# Substitutions in an antibody Fv against a SWIM-type domain-containing protein

This site asks a binder to meet two kinds of chemistry at once. Loops rich in glutamate present carboxylates and backbone groups that need polar partners, while nearby strands and a helical segment present aromatic and aliphatic side chains that need covering. The target is a SWIM-type domain-containing protein from Caudoviricetes, possibly a single domain of it.

Target sequence: MMQHSTDYNSTYGALGMGDRFQTTQHGKVVTVAWTEGSVDGSLTYVREADGTLATVPTYGRVHVTERAPRCGCGRRFENCEHECEWPEELEDLFMV

Starting Fv: VH: EVQLQESGPSLVKPSQTLSLTCSVTGDSITSNLWSWIRKFPGNKLEYMGYILFDGNTNYHPSLKSRISITRDTSKNQYYLQLNSVTTEDTATYYCASDNPSVWGAGTTVTVSS VL: DIVLTQSPATLSVTPGDSVSLSCRASQSVGRNLHWYQQKSHESPRLLIKYAKFRASGIPSRFSGSGSGTDFTLSINSVETEDFGMYFCQQVNSKNKTFGGGTKLEIK

Every structure here is a model, and each gain, loss or tie in binding comes from calculation, not measurement. Numbering runs sequentially along each chain, without an antibody numbering scheme. Binder residues carry VH or VL, and all others belong to the target.

At the start, CDR-H2 lies against the strand residues Trp34, Glu36, Tyr45, Leu53 and Thr55. CDR-L1 meets the loop around Glu78 and Glu81, CDR-L2 covers Trp86 and the helical Glu91 and Phe94, and CDR-L3 reaches Gly37. Each variant is built on and compared with the working design, the best one so far.

## Variant 1: VL p.Lys94Gly

With VL p.Lys94Gly, in CDR-L3, predicted affinity falls sharply. The lysine hydrogen-bonds to the backbone of Gly37, and the glycine variant cannot be placed on the target with confidence. Losing the side-chain donor and loosening the loop may both contribute. The starting design stays.

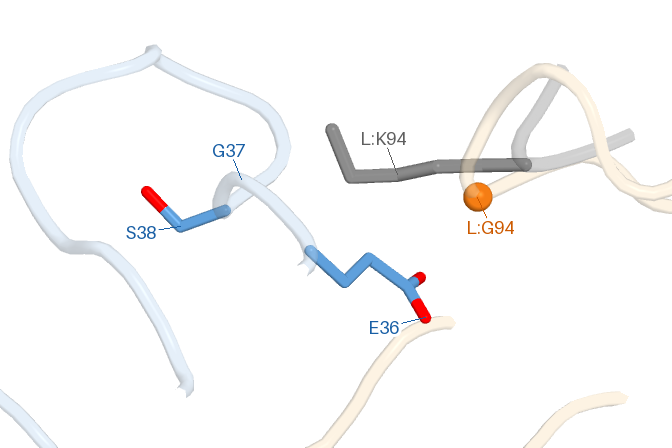
VL p.Lys94Gly beside Glu36, Gly37 and Ser38, with the old side chain in gray, the new residue in orange and the target in blue. These views use one predicted model apiece and draw its polar contacts as dashes; the text goes by what most predictions agree on, which may be fewer bonds.

## Variant 2: VH p.Thr30Trp

VH p.Thr30Trp, in CDR-H1, is expected to hurt badly. The threonine only grazes Leu53, and no reliable complex emerges with tryptophan. So marginal a contact does not explain so large a loss, and the substitution is dropped.

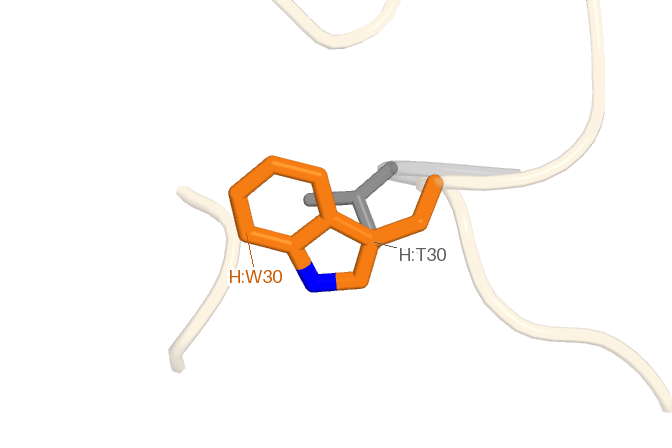
VH p.Thr30Trp, with no target residue near enough to be drawn.

## Variant 3: VH p.Ser31Ala + VL p.Phe53Lys + VL p.Lys94Ser

Together, VH p.Ser31Ala + VL p.Phe53Lys + VL p.Lys94Ser give a large predicted loss, with no dependable binding geometry. VH Ser31 in CDR-H1 only brushes Leu53, but VL Phe53 in CDR-L2 rests against Trp86, Glu91 and Phe94. Lysine puts a charge into that largely aromatic patch, while serine at VL 94 is probably too short to reach Gly37. Either could be responsible, and nothing is kept.

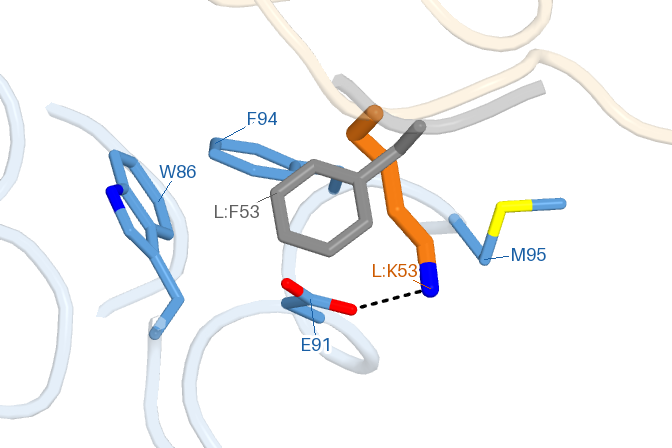
VL p.Phe53Lys with Trp86, Glu91, Phe94 and Met95.

## Variant 4: VH p.Ser31Ala + VL p.Tyr50Phe + VL p.Phe53Val

The variant carrying VH p.Ser31Ala + VL p.Tyr50Phe + VL p.Phe53Val is expected to be a much weaker binder. VL Tyr50 and VL Phe53, both in CDR-L2, share the surface of Phe94; one loses its hydroxyl and the other its ring. The new complex is too uncertain to show which change matters, and the set is discarded.

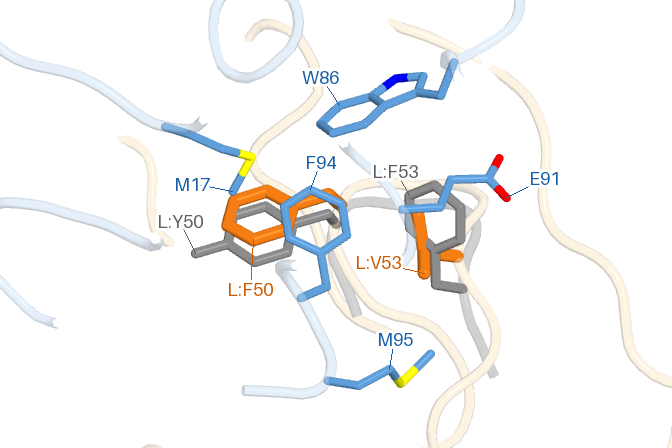
VL p.Phe53Val and VL p.Tyr50Phe with Met17, Trp86, Glu91, Phe94 and Met95.

## Variant 5: VL p.Phe53Leu + VL p.Ser56Phe

Predicted affinity drops steeply with VL p.Phe53Leu + VL p.Ser56Phe, both in CDR-L2. Leucine remains hydrophobic but lacks the flat face that meets Trp86 and Phe94. VL Ser56 has no persistent target contact, so a ring there has no obvious partner. Without a trustworthy model, the two effects cannot be separated, and neither substitution is kept.

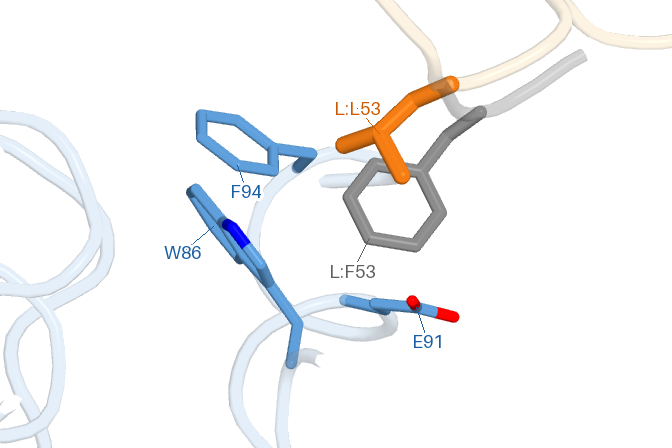
VL p.Phe53Leu with Trp86, Glu91 and Phe94.

## Variant 6: VH p.Leu52Gly + VL p.Ser28Arg + VL p.Phe53Val

With VH p.Leu52Gly + VL p.Ser28Arg + VL p.Phe53Val, the Fv is predicted to bind far worse. Three regions change at once: the CDR-H2 leucine against Tyr45, the CDR-L1 serine that hydrogen-bonds to Glu81, and the CDR-L2 ring beside Trp86. The placement becomes unreliable, and no single substitution can be blamed. The starting design remains the working design.

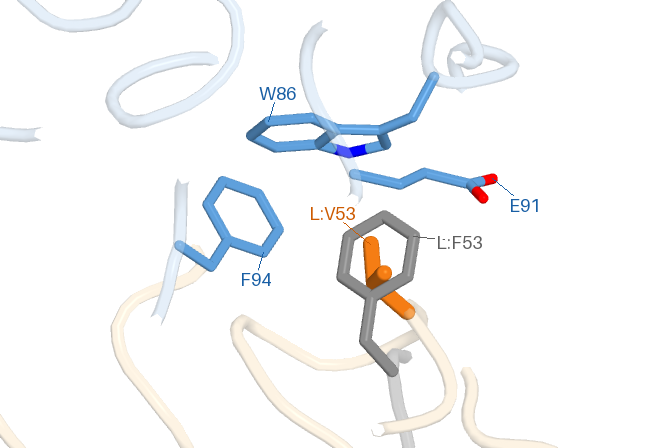
VL p.Phe53Val with Trp86, Glu91 and Phe94.

## Variant 7: VH p.Leu52Tyr + VL p.Asn32His

The pair VH p.Leu52Tyr + VL p.Asn32His brings a large predicted gain. Tyrosine keeps the leucine's contact with Tyr45, and also lies against Glu36 and hydrogen-bonds to it. In CDR-L1, histidine preserves the asparagine's hydrogen bonds to Asn79 and the Glu78 backbone while adding close contact with Glu78.

Both polar rings extend the interface without giving up existing interactions, a plausible source of the gain, though their shares are unknown. This becomes the working design.

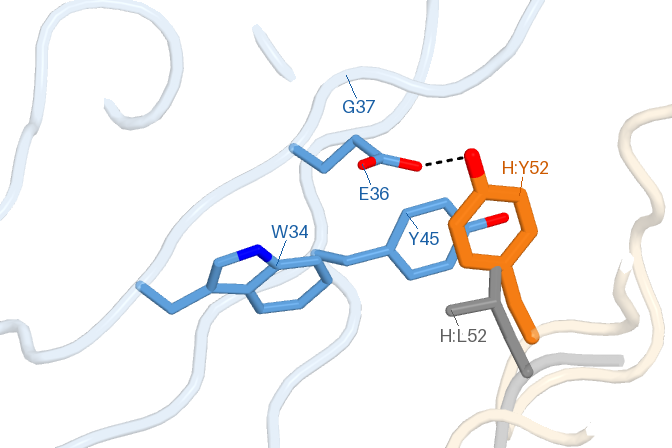
VH p.Leu52Tyr with Trp34, Glu36, Gly37 and Tyr45.

## Variant 8: VL p.Tyr50Gly + VL p.Phe53Val

VL p.Tyr50Gly + VL p.Phe53Val leave predicted affinity about level. VL Tyr50 now lies against Met17 and Phe94, whereas glycine scarcely reaches Phe94. Valine keeps only Glu91 among the phenylalanine's partners. VL Lys49 also loses Phe94, and VL Arg31 its hydrogen bond to the His82 backbone.

New heavy-chain contacts may compensate: VH Leu33 meets Met95, VH Phe53 meets Ala54, and VH Asp98 hydrogen-bonds to Trp34. The two CDR-L2 rings thus appear dispensable in this background, but the working design stays unchanged.

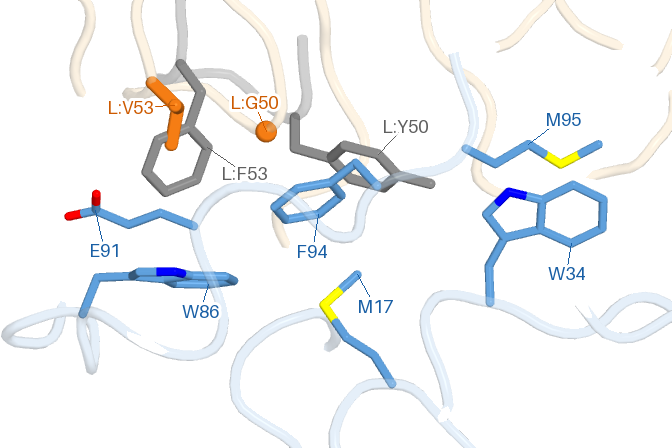
VL p.Phe53Val and VL p.Tyr50Gly with Met17, Trp86, Glu91, Phe94 and Met95.

## Variant 9: VH p.Thr30Phe + VL p.Lys94Ile

VH p.Thr30Phe + VL p.Lys94Ile are expected to hurt. Phenylalanine, like threonine, only skims Leu53. Isoleucine reaches Val39 but gives up the lysine's contact with Glu36 and its hydrogen bond to Gly37.

Elsewhere, VL Lys96 gains a salt bridge with Glu36, VH Phe53 trades Trp34 for Ala54, and VH Asp54 switches its hydrogen bond from Tyr45 to Thr55. The missing lysine is a likely but unisolated cause of the loss, and the pair is dropped.

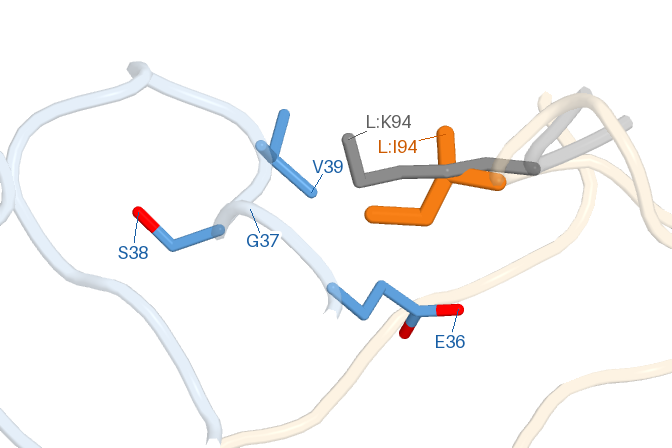
VL p.Lys94Ile with Glu36, Gly37, Ser38 and Val39.

## Variant 10: VL p.Tyr50Asn

On its own, VL p.Tyr50Asn is predicted to bind worse and is not kept. Asparagine still touches Phe94 but no longer Met17, and a small amide may be a poor partner for this hydrophobic surface. Glycine was tolerated here alongside VL Val53, so the cost of removing the ring seems to depend on the replacement and its neighbours.

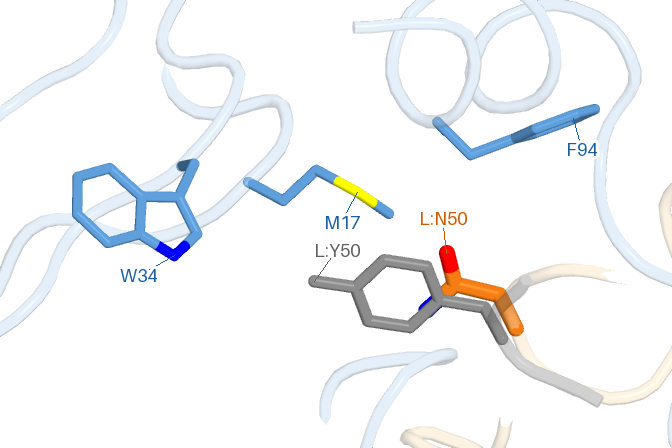
VL p.Tyr50Asn with Met17, Trp34 and Phe94.

## Variant 11: VL p.Ser28Asp + VL p.Gly30Glu

Predicted affinity falls with VL p.Ser28Asp + VL p.Gly30Glu, both in CDR-L1. Aspartate still touches Glu81 but replaces the serine's hydrogen bond with a close approach of like charges. Glutamate settles against Asn79, where glycine only brushed Glu78, Asn79 and Cys80. Repulsion from this acidic loop probably outweighs the added contact, and both substitutions are dropped.

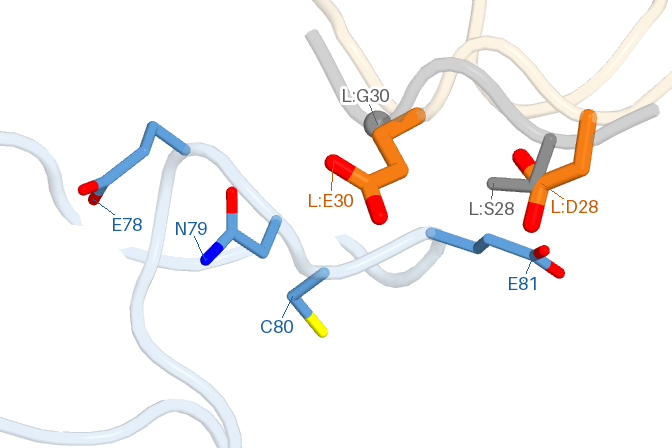
VL p.Gly30Glu and VL p.Ser28Asp with Glu78, Asn79, Cys80 and Glu81.

## Variant 12: VH p.Asn99Phe + VL p.Tyr50Gly + VL p.Phe53Val

The combination VH p.Asn99Phe + VL p.Tyr50Gly + VL p.Phe53Val is expected to be a stronger binder. In CDR-H3, asparagine touches only Arg47, while phenylalanine spans Trp34, Arg47 and Leu53. VL Gly50 again makes little contact, and VL Val53 now sits against Phe94 and Met95.

VL Arg31 loses its hydrogen bond to the His82 backbone but gains Phe94 and a salt bridge with Glu91. VL Ser28 loses its hydrogen bond to Glu81, and VL Ser67 shifts from the Glu81 backbone to that of Cys80.

The light-chain pair alone was neutral in variant 8, so VH Phe99 makes the difference in this background, probably by covering hydrophobic strand surface. All three substitutions enter the working design.

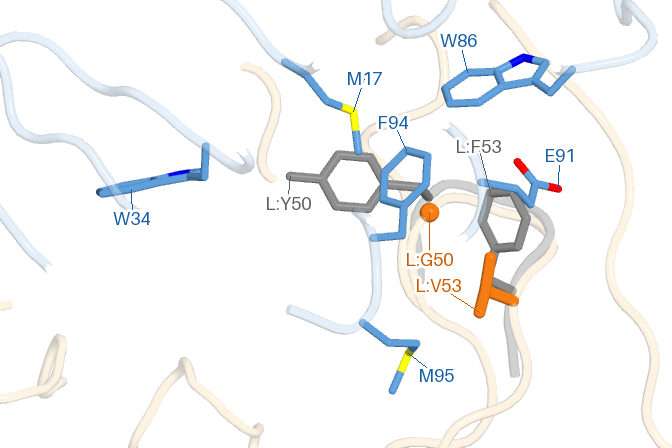
VL p.Phe53Val and VL p.Tyr50Gly with Met17, Trp86, Glu91, Phe94 and Met95.

## Variant 13: VH p.Tyr52Trp + VH p.Phe53Val + VH p.Asp54Ile

A large predicted loss follows VH p.Tyr52Trp + VH p.Phe53Val + VH p.Asp54Ile, and no credible complex is found. The set removes the CDR-H2 hydroxyl that bonds to Glu36, the ring that covers Trp34, Tyr45, Leu53 and Ala54, and the carboxylate that bonds to Tyr45. Hydrophobic replacements apparently cannot reproduce this mix of shape and polarity, though individual costs are unknown. The working design stands.

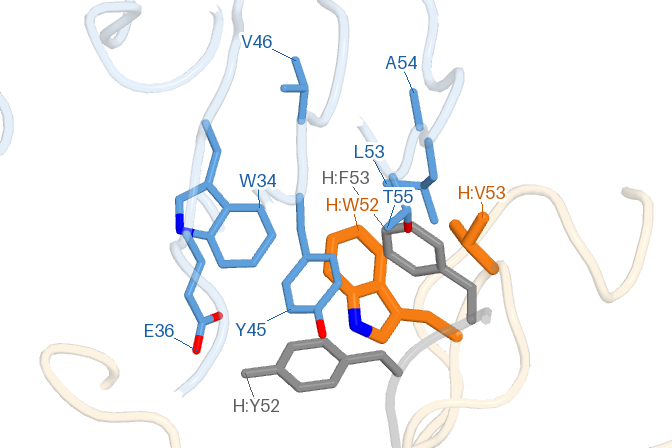
VH p.Phe53Val and VH p.Tyr52Trp with Trp34, Glu36, Tyr45, Leu53, Ala54 and Thr55.

## Variant 14: VL p.Lys94Glu

VL p.Lys94Glu is predicted to bind far worse, and its position on the target is unresolved. The lysine lies along Glu36 and hydrogen-bonds to the Gly37 backbone. Glutamate cannot donate that bond and would bring negative charge near Glu36. Like glycine, serine and isoleucine, it lacks a long cationic donor, which may be the shared problem. The lysine stays.

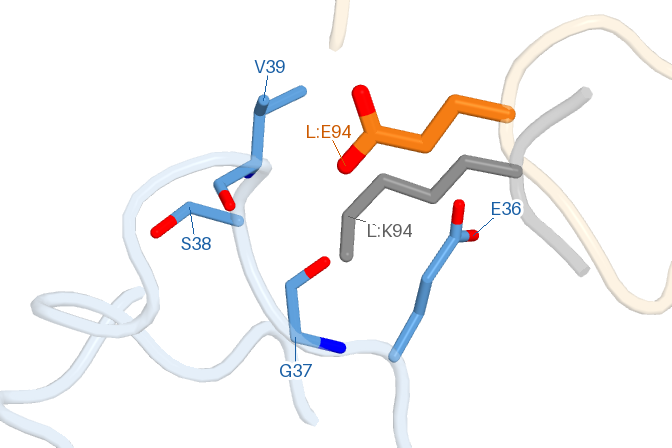
VL p.Lys94Glu with Glu36, Gly37, Ser38 and Val39.

## Variant 15: VL p.Ser28Arg

VL p.Ser28Arg is expected to help. The serine by now merely touches Glu81, whereas arginine keeps that contact and adds a salt bridge. This seems to outweigh its proximity to the like-charged Arg75 and the loss of contacts between VH Asp54 and Thr55 and between VL Arg31 and Trp86.

The same substitution was part of variant 6, so a combined loss need not rule out each component. Here it is carried forward.

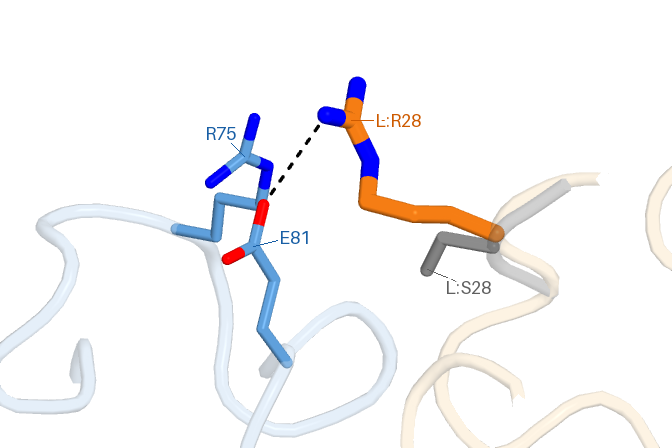
VL p.Ser28Arg with Arg75 and Glu81.

## The resulting design

Variant 15 is the best overall, with a confidently modelled interface and much higher predicted affinity than the start. It carries VH p.Leu52Tyr + VH p.Asn99Phe + VL p.Ser28Arg + VL p.Asn32His + VL p.Tyr50Gly + VL p.Phe53Val.

Final Fv: VH: EVQLQESGPSLVKPSQTLSLTCSVTGDSITSNLWSWIRKFPGNKLEYMGYIYFDGNTNYHPSLKSRISITRDTSKNQYYLQLNSVTTEDTATYYCASDFPSVWGAGTTVTVSS VL: DIVLTQSPATLSVTPGDSVSLSCRASQRVGRHLHWYQQKSHESPRLLIKGAKVRASGIPSRFSGSGSGTDFTLSINSVETEDFGMYFCQQVNSKNKTFGGGTKLEIK

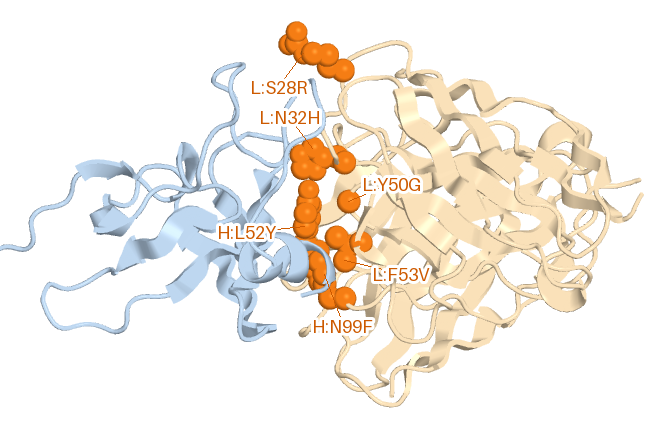
The whole final complex, with the target in pale blue, the binder in pale orange and side chains that differ from the start as orange spheres.

## What this target wants from a binder

On the strands, the predictions favor aromatic cover with well-placed polar groups. VH Phe53 and VH Phe99 cover Trp34 and Leu53, VH Tyr50 and VH Tyr52 hydrogen-bond to Glu36, and VH Asp54 and VH Asn56 hydrogen-bond to Tyr45.

Near the acidic residues, they favor cations and hydrogen-bond donors: VL Lys94 at Glu36 and Gly37, VL Arg28 at Glu81, VL Arg31 at Glu78 and Glu91, and VL His32 at Glu78 and Asn79. The helical Phe94 and Met95 accept smaller cover from VL Val53 and the framework residue VL Lys49, with glycine at VL 50, although this arrangement depends on context.

The predictions argue against replacing VL Lys94, adding acids to CDR-L1, placing asparagine at VL 50, putting large rings at VH 30, or exchanging the CDR-H2 contact residues wholesale for hydrophobic ones.